# Side-chain replacements in a minibinder against a Cupriavidus LprI-like protein

The target was a Cupriavidus protein containing a lysozyme inhibitor LprI-like N-terminal domain. Its binding site was a helical surface of mixed charged, polar and hydrophobic residues. All structures and effects on binding were computed estimates, and none was measured.

Target sequence: MIVKHAAALAVLAGACQFANAADCMEQAVTTVQMQSCAQETFDAANAEYAQEYRKLTKVLNARERQQLNASQKSFLEYQRRACELETGRTAGGSIGGVAVQLCQARLTQWRTGELKRLTDCQEGDVSCRRP

Starting 78-residue binder: DDDDDEDEEEIEEIERKLRAILADLERRLASGASLSEQEADQYYASVMATLYQVYGQDDRSWDRVEERFDAFFELLAQ

The two are predicted to dock like this:
């Protein structure tokens, strides 16, 4: 499917905000298929996150970039612990890696939104203070 | 007992991946080449995916790779 799943990736309101994960996992019937779906979901989230991270570094000064990099470490530590809590005792089995990776992708997508908000500061937005 | 050996092997592989990414980037920049936006995005994505493997495994992994992440960022911020 390399070309035409962009529409299936649209974020929708509801219990699941990312249709691509729900669609792929709904059709997965083997552990290998589920693992592939989780990896695809993570790869897409990571690509967008990395792009937004780089965009943000372009509008930050050196001190702010150091702050962003320090927050990246904290985010990764938070994500690991939060996903351990969320996935509970399934993390050790073959299917547990799927649940952890989907959790990681979801939190990465959330963090991407936060970076976009910082990057897209508009003049006059009192919640965004850059020199 | 096997957990420690598996963790060490994974961390060594992850660290090698980071070193390889950094070495490739350093060679590109030393040759005088400028990176396109797409190329820069690809380097960022590769580094982030690699760090994700470290932080998804164990708190102890950070100390070994933190310097390489900082070096990557400093290199691309120039």
């Amino acid at each position: 499917m390399i070309v035409k799943h962009a529409a299936a990736l649209a974020v929708l309101a509801g219990a699941c905000q990312f249709a691509n994960a729900a669609d792929c996992m709904e059709q997965a019937v083997t552990t290998v298929q589920m693992q592939s779906c989780a990896q695809e979901t993570f790869d897409a989230a990571n690509a967008e996150y990395a792009q937004e991270y780089r965009k943000l570094t372009k509008v930050l000064n050196a001190r702010e970039r150091q702050q962003l990099n320090a927050s990246q470490k904290s985010f990764l530590e938070y994500q690991r612990r939060a996903c351990e809590l969320e996935t509970g005792r399934t993390a050790g089995g073959s299917i547990g890696g799927v649940a952890v990776q989907l959790c990681q992708a979801r939190l990465t997508q959330w963090r991407t939104g936060e970076l976009k908000r910082l990057t897209d500061c508009q003049e006059g937005d009192v919640s965004c203070r850059r020199p | 007992d096997d957990d420690d050996d598996e963790d060490e092997e994974e961390i060594e592989e992850i660290e090698r991946k980071l070193r390889a990414i950094l070495a490739d980037l350093e060679r590109r920049l030393a040759s005088g080449a400028s990176l396109s936006e797409q190329e820069a995005d690809q380097y960022y994505a590769s580094v982030m995916a690699t760090l994700y493997q470290v932080y998804g495994q164990d708190d102890r992994s950070w100390d070994r790779v933190e310097e390489r992440f900082d070096a990557f960022f400093e290199l691309l911020a120039q």

The binder met the site through helices 2 and 3 and their connecting loop. Each variant was built on, and compared with, the best design so far.

## The Arg54 edge and helix 3

Under Glu37Asp and Glu74Asp, the predicted interface became neither appreciably stronger nor weaker, and neither replacement was kept. The shorter acid at helix 2 position 37 preserved the salt bridges to target Arg54 and Lys58. Position 74 had no steady contact either way.

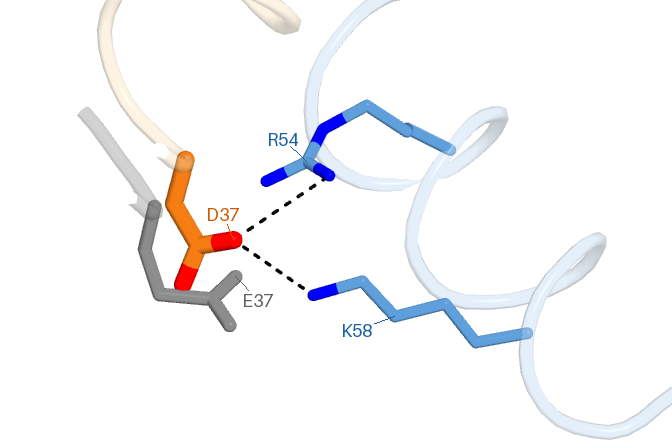
Glu37Asp beside target Arg54 and Lys58, with the old side chain gray, the new one orange and target residues blue. Dashes in these pictures mark polar contacts in a single prediction; the text follows the consensus of the predictions, so the two can differ.

Against the target, Gln57Leu, Phe69Ala and Phe73Lys made for a far worse predicted binder, with no reliable placement. Loop residue Gln57 had only grazed target Arg80, but both helix 3 phenylalanines had rested on target Asn69. Exchanging them for a methyl group and a charge may have removed too much packing.

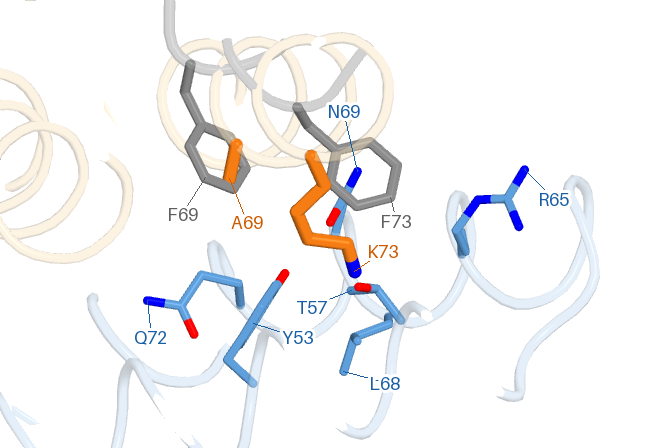
Phe73Lys and Phe69Ala, laid onto the earlier pose, near target Tyr53, Asn69 and Gln72.

Introduced together, Ala40Thr and Asp41Gln compromised the predicted affinity and left the binding mode uncertain. Binder Ala40 had lain against target Arg54, and Asp41 had formed a salt bridge with it that neutral glutamine could not reproduce.

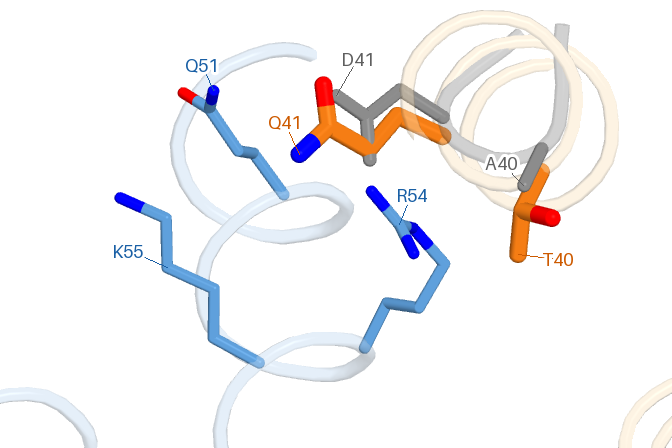
Asp41Gln and Ala40Thr, laid onto the earlier pose, near target Gln51 and Arg54.

## Helix 2 and its flanking contacts

Checked in silico, Met48Leu, Ala49Lys and Gln57Met looked like an upgrade and were carried forward. Binder Leu48 kept methionine's contacts with target Ala50 and Tyr53 and added Tyr49 and Gln72. Where alanine had only brushed target Asn46, Lys49 formed a salt bridge with target Asp43. Binder Met57 had no steady partner, so broader packing and the new charge pair were the likelier contributors.

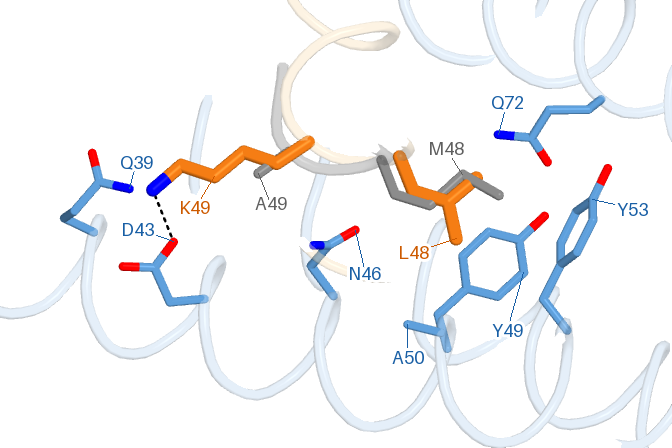
Met48Leu and Ala49Lys near target Asp43, Tyr49, Ala50 and Tyr53.

When the binder took on Glu37Ile and Ala45Gln, the result was a large predicted loss of binding, without a dependable pose. Isoleucine removed an acid next to target Arg54. Glutamine added bulk where the backbone of binder Ala45 had hydrogen-bonded to target Asn46, possibly obstructing that close approach.

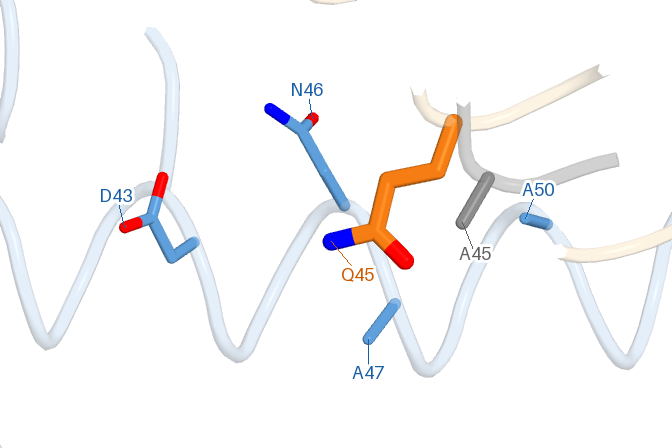
Ala45Gln near target Asp43, Asn46, Ala47 and Ala50.

Under Glu37Asn, Ala45Val and Phe73Leu, the modelled interface became weaker. Binder Asn37 hydrogen-bonded to target Arg54, and Leu73 retained phenylalanine's contact with target Tyr53. Val45, however, lost the backbone hydrogen bond to target Asn46, and binder Leu48 left target Tyr53, suggesting that the branched side chain had unseated helix 2.

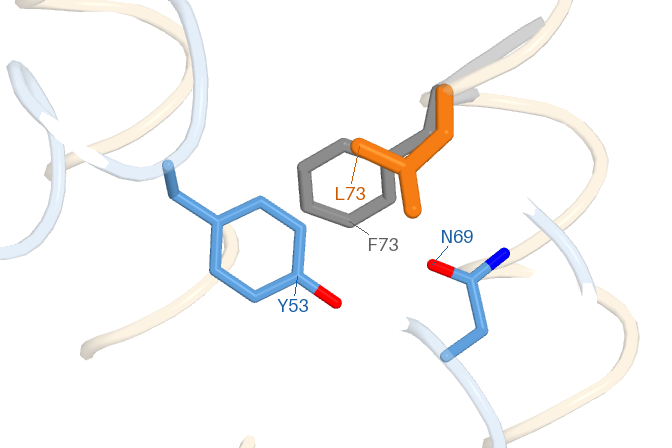
Phe73Leu beside target Tyr53 and Asn69.

Leu48Glu, Tyr52Asn and Ala77Gly made for a much poorer predicted binder, whose position could not be established. Glutamate put a charge into the leucine's largely nonpolar seat, while asparagine removed the ring that had covered target Phe42, Leu76 and Gln79. Binder Ala77, in helix 3, had touched target Arg65.

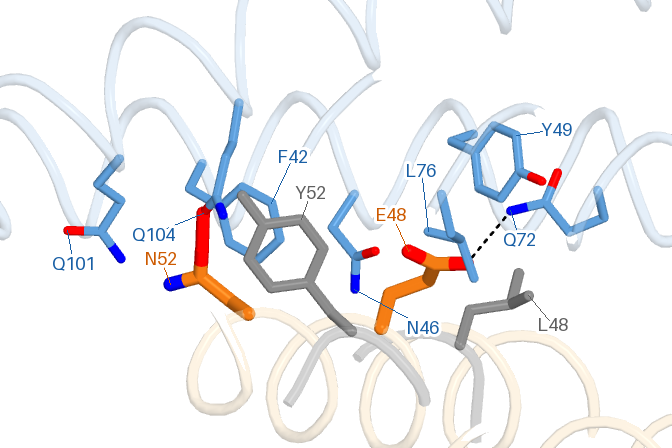
Tyr52Asn and Leu48Glu near target Phe42, Tyr49 and Leu76.

Introduced into the binder, Leu48Glu, Leu51Met and Phe69Leu sharply reduced the expected affinity, again without a credible pose. Binder Leu51 had packed against target Leu76, and Phe69 against target Asn69 and Gln72. Both replacements stayed hydrophobic, making the recurring charge at position 48 the leading suspect.

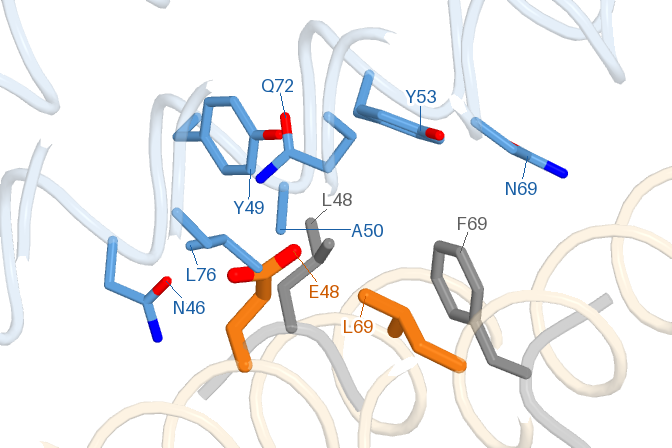
Leu48Glu and Phe69Leu near target Tyr49, Tyr53, Asn69 and Gln72.

## The loop and the rim of the site

In silico, Ala40Trp with Gly56Asp looked roughly neutral, and the pair was not retained. Binder Trp40 lay against target Arg54, which alanine by then scarcely reached. In the loop, Asp56 only skimmed target Arg80, as glycine had, and formed no salt bridge.

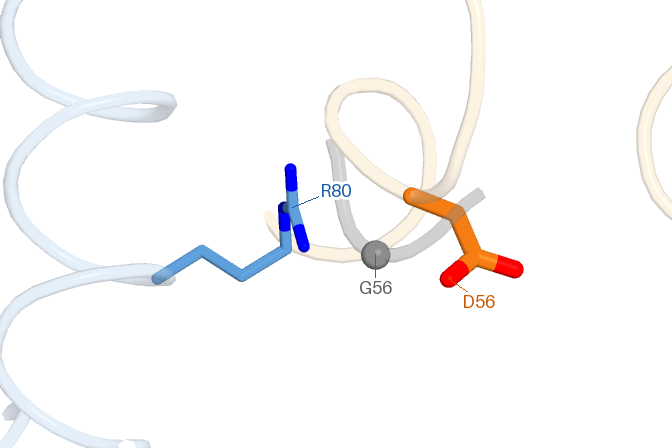
Gly56Asp near target Arg80.

With Tyr55Arg and Gly56Asn, the result was a predicted improvement in binding, and this became the best design so far. Neither new side chain engaged the target firmly. Instead, binder Met57 settled against target Leu76 and Glu77, and binder Asp59 paired with target Lys73. The benefit may therefore have come indirectly, from a change in how the loop sat.

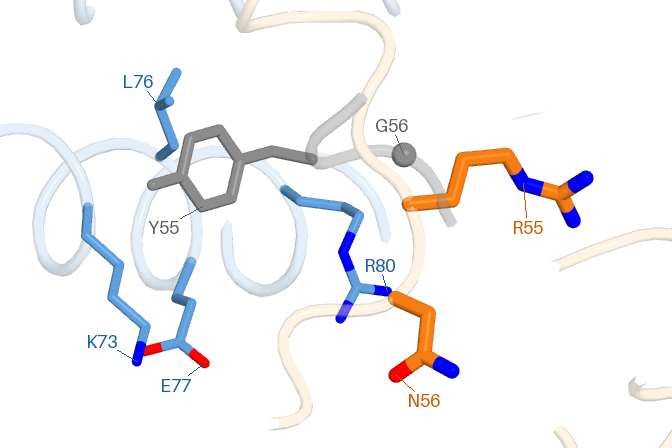
Tyr55Arg and Gly56Asn near target Lys73, Leu76, Glu77 and Arg80.

## Helix 2 and the binder's Trp62

Under Tyr44Asp, Lys49Tyr and Trp62Phe, the computed interface became far weaker, and no pose was trustworthy. Binder Tyr44 had spanned target Ala50, Tyr53 and Arg54 and hydrogen-bonded to Thr57, a reach that aspartate lacked. The variant also gave up the charge that paired with target Asp43 and shrank the helix 3 ring lying on target Lys73 and Leu76.

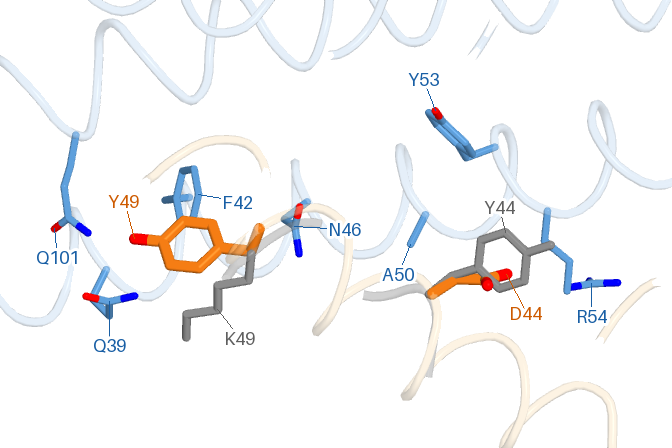
Tyr44Asp and Lys49Tyr, laid onto the earlier pose, near target Phe42, Tyr53 and Arg54.

Against the target, Asp41Ser, Ala45Lys and Trp62Tyr made for a far worse predicted binder, with no settled orientation. Serine could not sustain the salt bridge to target Arg54, lysine may have crowded target Asn46, and tyrosine offered target Lys73 less surface than tryptophan. Their separate effects were unresolved.

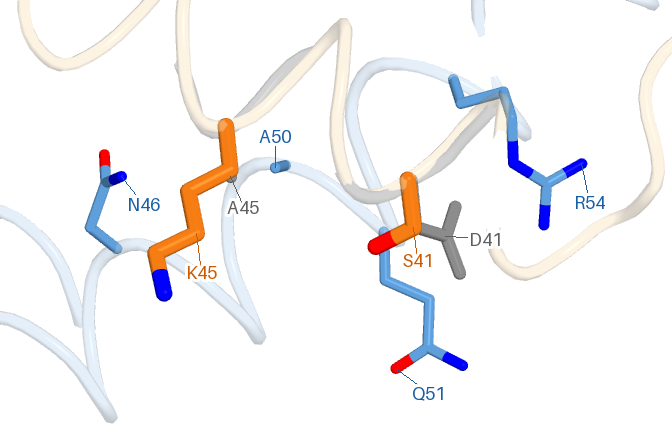
Asp41Ser and Ala45Lys, laid onto the earlier pose, near target Asn46, Gln51 and Arg54.

Introduced together, Leu48Ala, Met57Gln and Trp62Phe severely compromised the modelled affinity and left the docking uncertain. Each reduced nonpolar surface, respectively against target Tyr49 and Tyr53, Leu76 and Glu77, and Lys73 and Leu76. The cumulative loss of packing was a plausible cause.

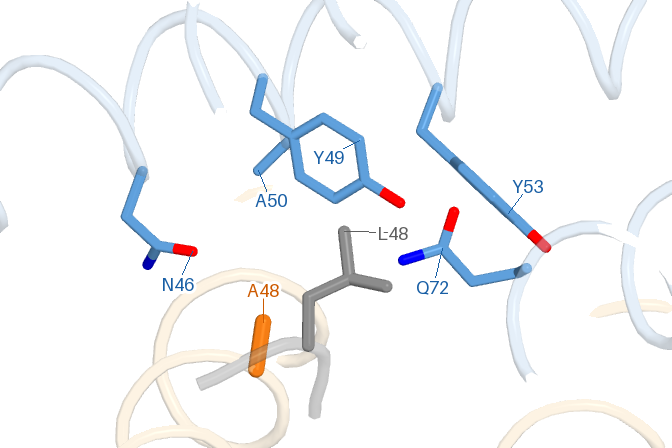
Leu48Ala near target Tyr49, Ala50 and Tyr53.

## Helix faces near the target's Asn69 and Asn46

Checked computationally, Phe69Leu, Ala71Arg and Phe73Pro looked like an upgrade and were adopted. Binder Leu69 maintained the contact with target Asn69, while Arg71 found no lasting partner. Pro73 touched target Thr57 and Arg65, whereas phenylalanine had touched Tyr53 and Asn69. Proline tends to bend or end helices and may have reseated helix 3. Binder Glu37 also regained its salt bridges to target Arg54 and Lys58. The tolerance of leucine here further implicated Leu48Glu in the earlier variant containing both.

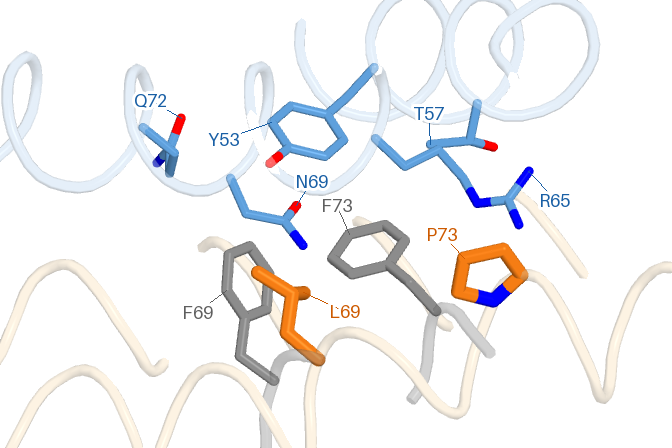
Phe73Pro and Phe69Leu near target Tyr53, Thr57, Arg65 and Asn69.

When the binder took on Asp41Glu and Ala45Met, the result was a large predicted loss of binding. Binder Glu41 hydrogen-bonded to target Gln51 but no longer paired with Arg54. Met45 traded the backbone hydrogen bond for packing on target Asp43, Asn46 and Ala47. The pose shifted, and binder Tyr44 left target Arg54 and Thr57, suggesting that the longer side chains had displaced helix 2.

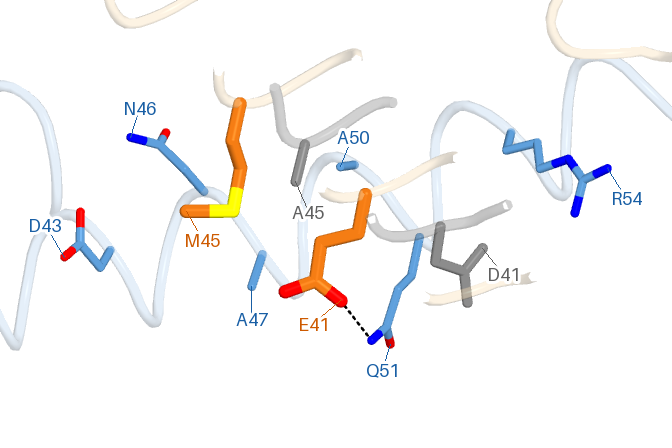
Ala45Met and Asp41Glu near target Asp43, Asn46, Gln51 and Arg54.

Under Ala45Gly, Tyr52Ile and Glu66Gln, the predicted interface became much weaker. Binder Gly45 kept the backbone bond to target Asn46, and Gln66 still touched target Asn69. Ile52 packed on target Phe42, Leu76 and Gln79 but lacked tyrosine's hydrogen bond to Thr108, and binder Trp62 and Leu69 lost contact with target Asn69. The missing hydroxyl and glycine's poor helix propensity may both have contributed.

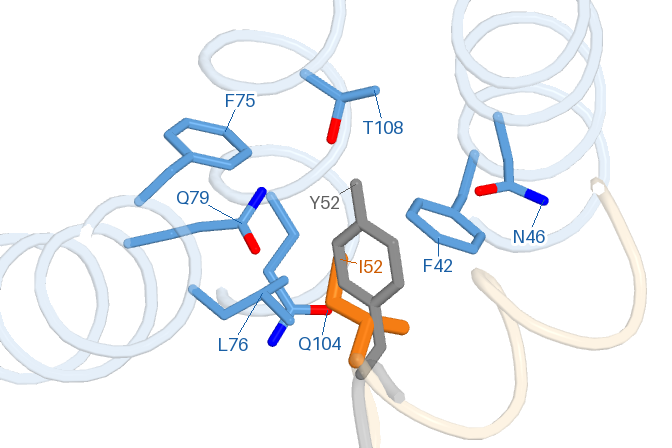
Tyr52Ile near target Phe42, Leu76, Gln79 and Thr108.

## The resulting design and the target's preferences

The best design overall carried Met48Leu, Ala49Lys, Tyr55Arg, Gly56Asn, Gln57Met, Phe69Leu, Ala71Arg and Phe73Pro. It was predicted to bind far better than the starting design, through a confidently modelled interface.

Final sequence: DDDDDEDEEEIEEIERKLRAILADLERRLASGASLSEQEADQYYASVLKTLYQVRNMDDRSWDRVEERLDRFPELLAQ

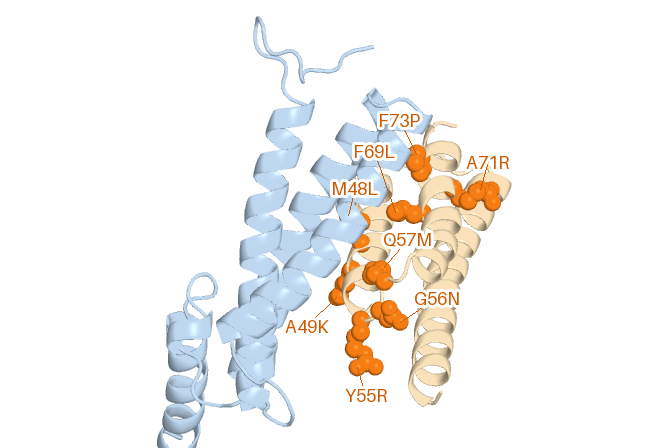
The final complex, with the target pale blue, the binder pale orange and side chains differing from the start as orange spheres.

Because replacements came in groups, preferences at single positions remained inferences. The predictions favored a hydrophobic center on binder helix 2: Tyr44 and Leu48 against target Tyr53 and its neighbors, and Tyr52 against target Phe42 and Leu76, with its hydroxyl reaching Thr108. Alanine suited binder position 45, whose backbone bonded to target Asn46.

Around this center, the predictions favored complementary charges: binder Asp41 and either glutamate or aspartate at 37 for target Arg54, Lys49 for target Asp43, and Asp59 for target Lys73. They also favored the loop bearing Arg55, Asn56 and Met57 and, in helix 3, Trp62 against target Lys73 and Leu69 combined with Arg71 and Pro73.

Changes to avoid were those recurring in variants predicted to bind worse: charge or truncation at binder position 48, smaller side chains at 52 or 62, and any departure from Asp41 or Ala45.